# Tuning a minibinder against a Prosthecobacter membrane protein

The target was a putative membrane protein from Prosthecobacter, possibly just one domain of it.

Target sequence: MKSYKMITLLAAFASLGFLANSIQAEDAKSTVNSTDESFVKSASQMGIGEVQVASLGVRKGARADVKELAEKMVTAHTALNAEISALAKSKNVAISTVTDPSDTETLKDLENTDTGDNFDKAFLAELESAHKDAIALFEDAAKDSADADVKNLASKALPELRSHLDMIQAAQKK

Starting binder sequence: QSVEDFERIFAGFDTLDDLFAFITSPEFQEFLGELASGDEDGQRVYRDFIATIQETIDELARRERR

Co-folded model of the target and the binder:
């Protein structure tokens, strides 16, 4: 088991490229309706972007509380993304592995902003915007999803997402 | 033994950027999801990975001094 997991981890980068996406497109259809499928895809894409943005905050944040917040975001959203990935697999939902062009532009803008007050403000504003969007998306799924597992994942994530938004807004007031 | 294998994986990262590229990779995300949805042994490994990510960030951030 240990050797297999180590080999799988090392080999995954070689074998999962465009062929994996093609294989998934030919496999069984998603077992959720189109609204729930859209939720899983959107949540996955938001989550990857969120960890990437938070990672910049860890490296480039100026204030100690901003860096600590960014570290919390990396860890929390890495865990949430793993849960979304497991859900997508269980429902045969293909999820994108490519950063959205709009997230790429956001990451470029933050990367080009020097460490300091301007970085911290722009970083916190991006985190705030992303969490408001995620909360809206997850609230809709928690309320309206026809799939019990989708509804449960969304309902369980919301308290932490709201707590994150509170932390972000508190950091903005300092 | 499994803990030593974790430490070797994460000890190989020299920069925060390399670590963050790894943890955002779809392959690692799928691997963590399999652990989190697995049996008790898998879930223990999952929690150890999350804790090790936190510790690795702290160590690398300290080395980079910003």
């Amino acid at each position: 088991m240990k050797s297999y997991k180590m080999i799988t981890l090392l080999a995954a980068f070689a074998s999962l490229g465009f062929l994996a996406n093609s294989i998934q497109a030919e496999d069984a259809k998603s077992t959720v309706n189109s609204t729930d499928e859209s939720f899983v895809k959107s949540a996955s894409q938001m989550g990857i972007g969120e960890v990437q943005v938070a990672s910049l905050g860890v490296r480039k944040g100026a204030r100690a509380d901003v860096k600590e917040l960014a570290e919390k975001m990396v860890t929390a959203h890495t865990a949430l993304n793993a849960e979304i990935s497991a859900l997508a697999k269980s429902k045969n939902v293909a999820i994108s592995t490519v950063t959205d062009p709009s997230d790429t532009e956001t990451l470029k803008d933050l990367e080009n902003t020097d460490t300091g007050d301007n970085f911290d403000k722009a970083f916190l504003a991006e985190l705030e915007s992303a969490h408001k969007d995620a909360i809206a998306l997850f609230e809709d799924a928690a309320k309206d999803s026809a799939d019990a597992d989708v509804k449960n994942l969304a309902s369980k994530a919301l308290p932490e997402l709201r707590s994150h938004l509170d932390m972000i807004q508190a950091a903005q007031k300092k | 033994q499994s803990v030593e294998d974790f430490e070797r994986i994460f000890a190989g990262f020299d920069t925060l950027d390399d670590l963050f590229a790894f943890i955002t990779s779809p392959e690692f995300q799928e691997f963590l999801g399999e652990l989190a949805s697995g049996d008790e042994d898998g879930q223990r490994v999952y929690r150890d990975f999350i804790a090790t990510i936190q510790e690795t960030i702290d160590e690398l951030a300290r080395r980079e001094r910003r």

All structures and binding changes described here were predicted by computer, not measured in the lab.

## 1. D17Q and P26A

Together, D17Q and P26A were predicted to have a neutral influence on binding. In binder helix 2, D17 had formed a salt bridge with target R59, which the uncharged glutamine only grazed. In helix 3, alanine took over proline's contact with target T97. Binder D14 picked up a salt bridge to target K2, and binder F13 reached target M6, perhaps offsetting the loss. The starting design remained the parent sequence, the one on which the next mutations were made.

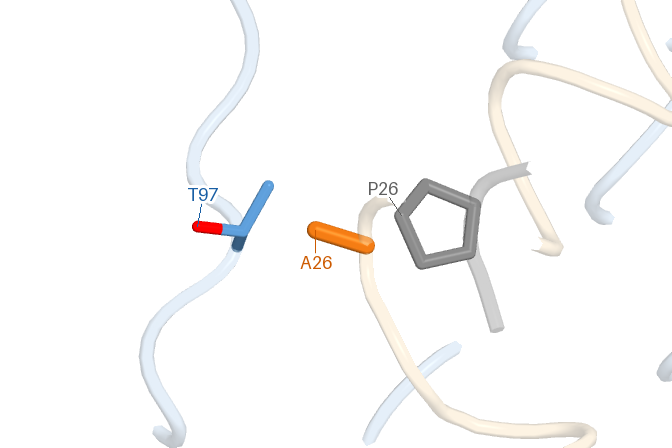
P26A beside target T97, with the old side chain in gray, the new one in orange and target residues in blue. In every panel, a dashed line is a polar contact in that particular model; the description keeps to bonds found in a majority of the models.

## 2. F20R and E64D

Where F20R and E64D were made, the binder's predicted affinity slipped. F20, in helix 2, had rested against target S55, V58 and V74, while E64, in helix 4, had only brushed target R59. The variant could not be placed reliably on the target, so its contacts were unknown. A charged arginine would be expected to suit a valine-rich patch poorly, although the two mutations were not separated. Neither was kept.

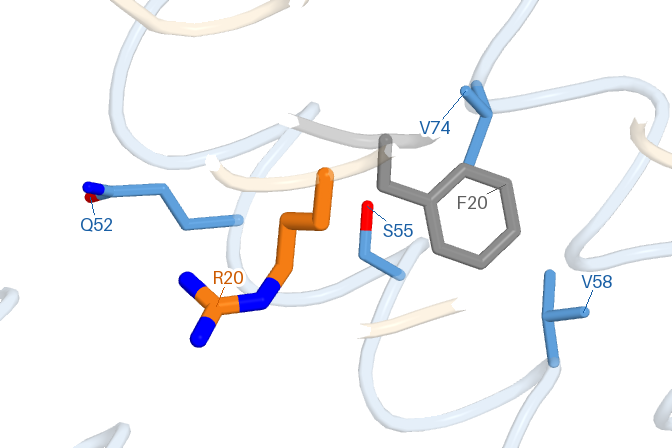
F20R with target Q52, S55, V58 and V74.

## 3. T24F and Q54D

The model indicated that T24F and Q54D greatly strengthened the interface. In helix 2, the small T24 had reached only target V51, whereas phenylalanine also covered S55 and V74, sharing them with binder F20. In helix 4, D54 kept glutamine's contact with target T75 and added a hydrogen bond to it. Binder Y46 also gained a hydrogen bond to target E83, and binder R65 settled against target K67.

Burying more nonpolar surface and pairing an aspartate with a threonine hydroxyl were both plausible benefits, but the credit could not be divided between them. This variant became the parent sequence.

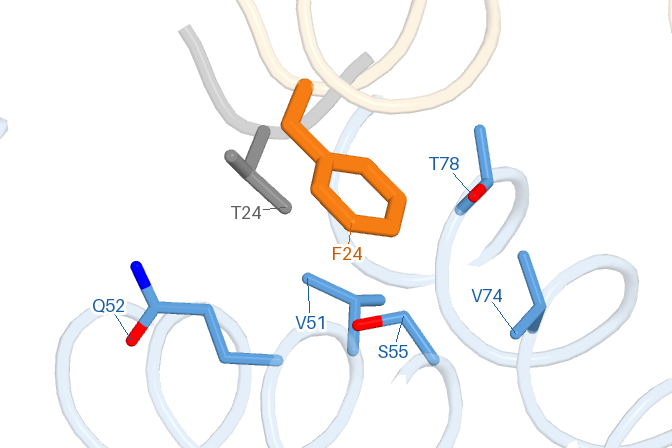
T24F with target V51, Q52, S55, V74 and T78.

## 4. F20H and A61K

F20H combined with A61K was predicted to disfavor binding strongly. Histidine put a smaller, more polar ring where F20 had met target S55, V58 and V74. Lysine put a long, charged chain in helix 4, where A61 had lain just within reach of target V58 and E71. No dependable binding arrangement emerged. Weaker nonpolar contact or crowding could each have been responsible, and both mutations were dropped.

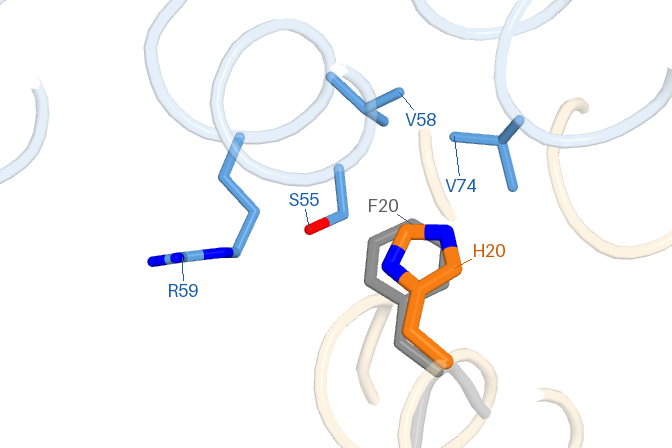
F20H, with the variant laid onto the earlier design's pose, near target S55, V58, R59 and V74.

## 5. L16I and E30L

With L16I and E30L, the computed affinity was preserved. In helix 2, isoleucine retained only a trace of leucine's contact with target V58. In helix 3, L30 gave up glutamate's salt bridge to target K89, but lay against that lysine and against target S22 and S85. Lysine has a long hydrocarbon stem, so nonpolar contact may have substituted for the charge pair. The parent sequence was unchanged.

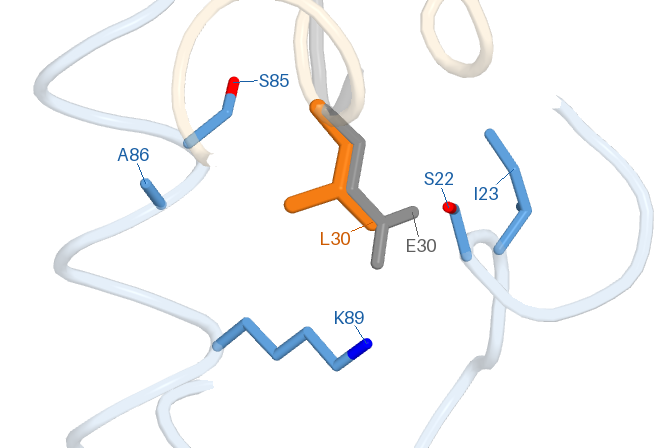
E30L, with the old binder laid onto the new pose, near target S22, S85, A86 and K89.

## 6. D58K

According to the model, D58K strengthened the interface. D58, in helix 4, had held its negative charge close to the equally negative target E71. The lysine made only glancing contact with E71 and formed no salt bridge, so the gain probably came from relieving repulsion. A mutation could thus help without adding a bond. D58K joined T24F and Q54D in the parent sequence.

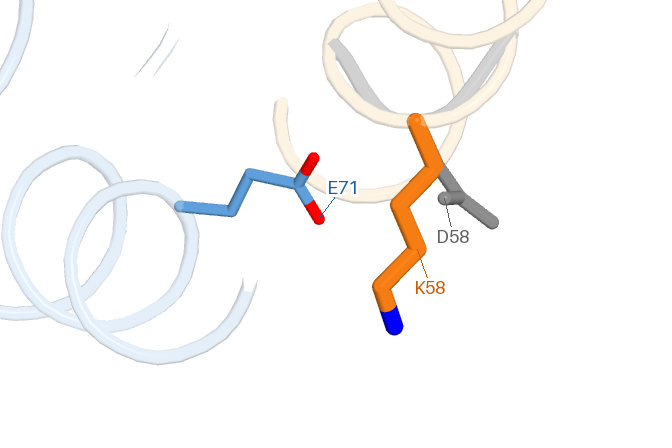
D58K, with the old binder laid onto the new pose, beside target E71.

## 7. Q29A

Q29A, in helix 3, was predicted to disfavor binding. The glutamine had made a hydrogen bond to the backbone of target A82. Alanine's methyl group could not do so, and it merely skimmed target S85. The bond between binder Y46 and target E83 also disappeared. This suggested that Q29 helped to seat the binder on this target helix, and the glutamine was retained.

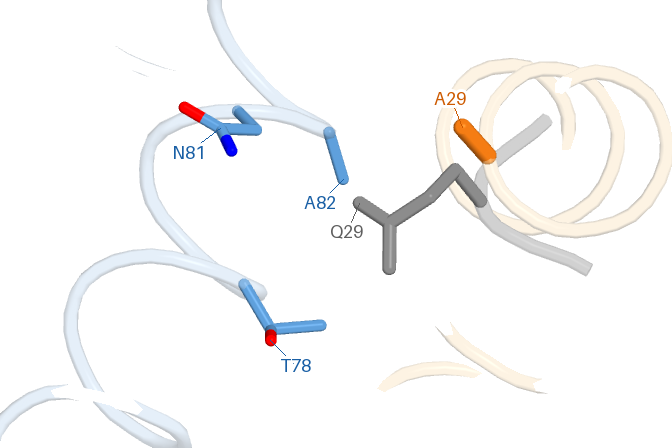
Q29A with target T78, N81 and A82.

## 8. G33A and E34D

When G33A and E34D were introduced, predicted affinity fell. Both lay in helix 3. The shorter D34 preserved the salt bridge to target K89. G33 had hardly touched target A82 and A86, whereas alanine pressed against S85.

Binder L16 and Y46 gained contacts with target R59 and A79, respectively, but binder Q29 lost its hydrogen bond and binder L32 lost its hold on target A82. The added methyl group may have displaced the helix, though this step alone could not exclude an effect of E34D. Neither mutation was carried forward.

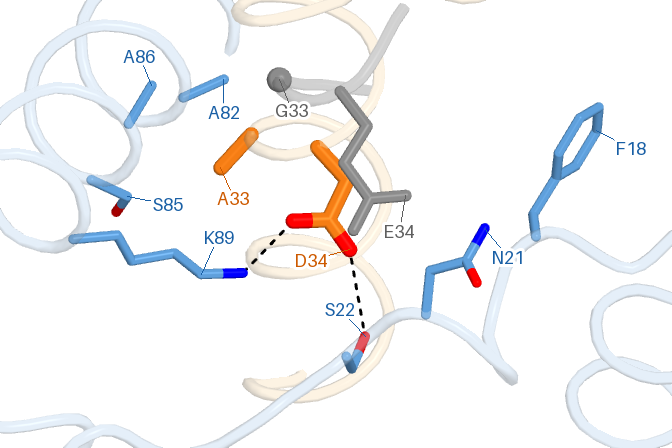
E34D and G33A with target A82, S85, A86 and K89.

## 9. L32F and G33A

In the model, L32F with G33A greatly weakened the interface. Both larger side chains made more contact locally: F32 reached target T78 as well as A82, and A33 met target A82, S85 and A86. Binder A36 also reached A82.

However, binder Q29 lost its backbone hydrogen bond, binder P26 left target T97, and binder F24 left target V74. Extra bulk on helix 3 seemed to have levered other parts of the binder out of place. The parent sequence stood.

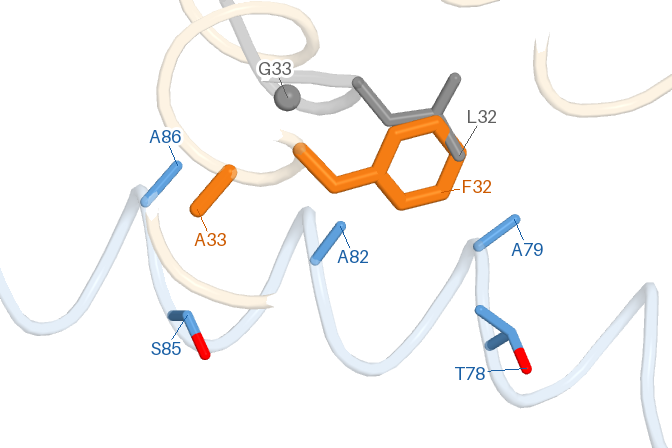
L32F and G33A with target T78, A79, A82, S85 and A86.

## 10. Q29H

Q29H was predicted to be strongly unfavorable for binding. Histidine still made a hydrogen bond from helix 3, but to the backbone of target N81 instead of A82, and it leaned on N81 and S85. The links from binder E30 to target K89 and from binder Y46 to target E83 were lost.

Since both alanine and histidine fared worse, the position probably needed glutamine's particular reach and flexibility, beyond a mere ability to form hydrogen bonds. Q29 stayed.

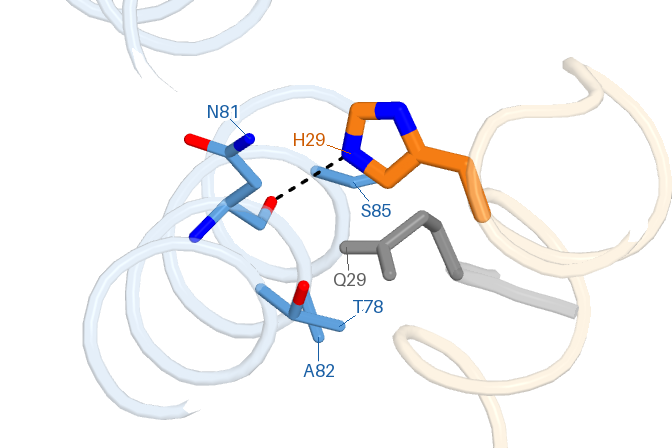
Q29H with target T78, N81, A82 and S85.

## 11. Y46F

With Y46F, the binder's expected affinity held steady. In helix 4, the tyrosine had formed hydrogen bonds to target E83 and the backbone of A79. Phenylalanine, lacking the hydroxyl, instead rested against target A79 and A82. Those bonds therefore appeared replaceable by nonpolar contact, and loss of the E83 bond was unlikely to explain the Q29 results by itself. The parent sequence kept tyrosine.

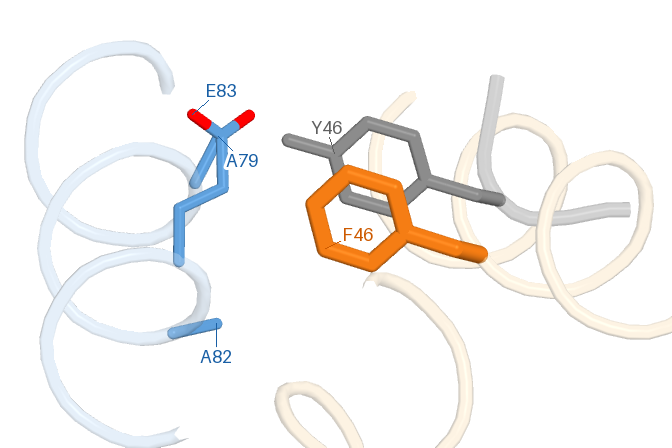
Y46F with target A79, A82 and E83.

## 12. I9Y and I57T

The model suggested that I9Y and I57T weakened the interface. In helix 1, I9 had no consistent target contact in the parent sequence, and tyrosine reached target T8. In helix 4, I57 had lain against target E71 and V74, while the smaller, polar threonine met V58 instead. Losing nonpolar cover beside V74 was a plausible cost, but the tyrosine could also have contributed. Both mutations were discarded.

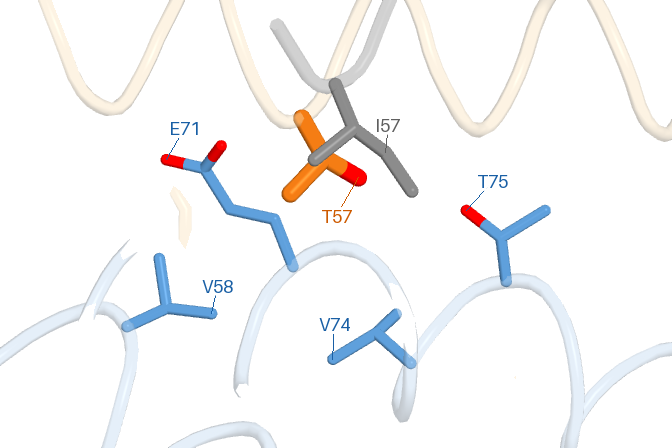
I57T with target V58, E71, V74 and T75.

## 13. F20M and R65V

The pair F20M and R65V was predicted to disfavor binding sharply, and the variant's position on the target was too uncertain to interpret. Methionine kept position 20 nonpolar but removed the ring that had covered target S55, V58 and V74. Valine removed the salt bridge from R65, in helix 4, to target E71, along with its contact with the like-charged target K67.

Each replacement of F20 had now fared poorly, which hinted that its flat, nonpolar ring mattered, but each had come with a second mutation. The parent sequence was retained.

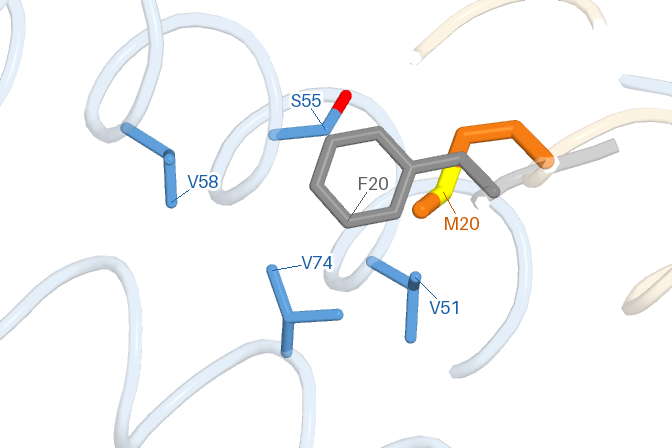
F20M with target V51, S55, V58 and V74.

## 14. Y46I and R65N

Where Y46I and R65N were made, computed affinity dropped steeply. In helix 4, isoleucine lost tyrosine's bonds to target A79 and E83 and, unlike phenylalanine, found no lasting contact in exchange. N65 lost the salt bridge to target E71 and only brushed K67.

The binder gained contacts through L16, A36 and I50, but its Q29 and D54 hydrogen bonds vanished, as did the contact between its F24 and target V74. The ring at 46, the charge at 65, or both may have been holding the binder in register. Neither mutation was kept.

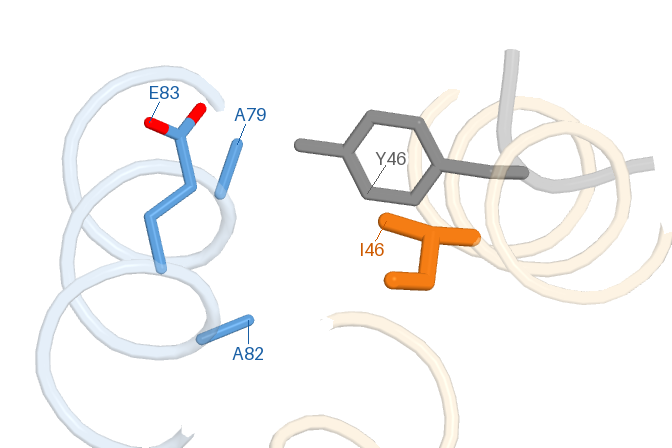
Y46I with target A79, A82 and E83.

## 15. G33A

By the model's account, G33A alone weakened the interface. Alanine sat against target S85 and A86, and binder L35, Y46 and F49 found new contacts. Yet binder Q29 again lost its bond to target A82, and binder E30 lost its salt bridge to target K89.

Every variant carrying G33A had lost that Q29 bond, suggesting that glycine let helix 3 approach closely enough to form it. G33A could account for the decline in step 8, while the larger one in step 9 implied a further cost from L32F. Glycine was retained.

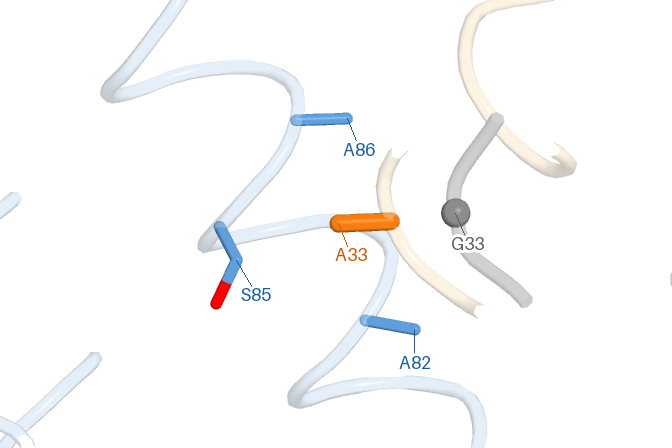
G33A with target A82, S85 and A86.

## 16. D14E

D14E, in a binder loop, had a neutral predicted influence on binding. Neither aspartate nor glutamate made persistent contact with the target, and the charge was conserved. The binder moved on the target and its Y46 came to rest against target A79, with no net benefit. The parent sequence stayed as it was.

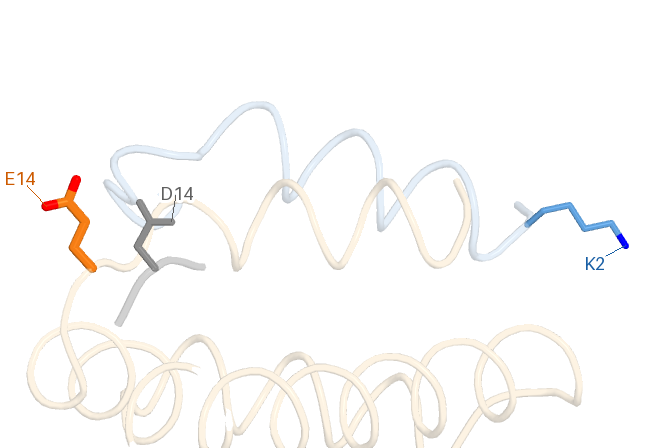
D14E with target K2.

## 17. I57V

With I57V, predicted affinity was maintained. Valine, one carbon shorter, kept helix 4 in contact with target E71 but no longer reached V74. Losing the V74 contact was therefore unlikely to explain step 12 on its own, which left threonine's polarity or I9Y as likelier causes. The mutation was not adopted.

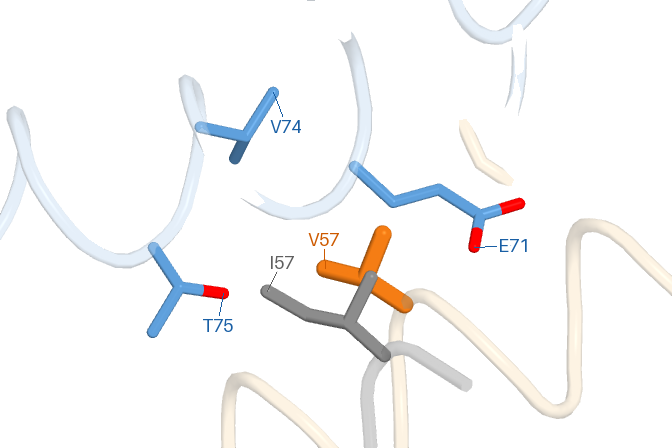
I57V with target E71, V74 and T75.

## What this target wants from a binder

The best design was the one from step 6, carrying T24F, Q54D and D58K. Its predicted binding was far better than that of the starting design, and its interface was modelled with confidence.

Final binder sequence: QSVEDFERIFAGFDTLDDLFAFIFSPEFQEFLGELASGDEDGQRVYRDFIATIDETIKELARRERR

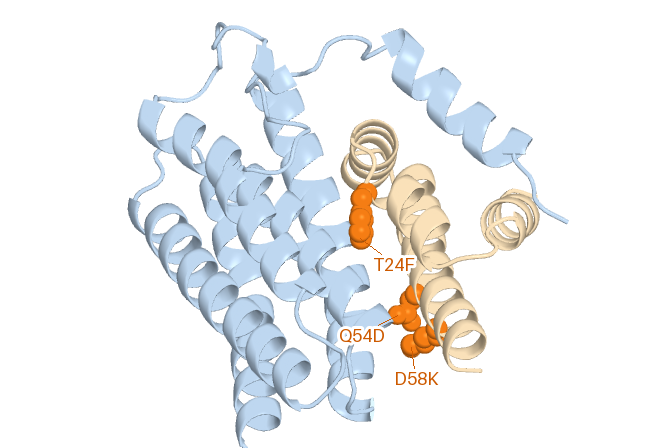
The whole final complex, with the target in pale blue, the binder in pale orange and the side chains that differ from the start as orange spheres.

On binder helix 2, the predictions favored large nonpolar rings, F20 and F24, over the patch formed by target V51, S55, V58 and V74, although neither position was tested alone. On helix 3, they favored glutamine at 29 to reach the backbone of target A82, with glycine at 33 and leucine at 32 allowing a close fit. Binder E30 and E34 paired with target K89, but the E30 bridge, like that from binder D17 to target R59, appeared replaceable.

On helix 4, the favored arrangement had an aromatic ring at 46 and isoleucine at 50 near target A79, aspartate at 54 bonding to target T75, and isoleucine or valine at 57. Near target E71, lysine was preferred to aspartate at 58, and variants that gave up binder R65 fared poorly, though always alongside another mutation.

The predictions argued against a negative charge at 58, added bulk at 32 and 33, and replacing Q29, and more tentatively against replacing F20 or R65. New contacts were of little value when they came at the expense of those that seated the binder.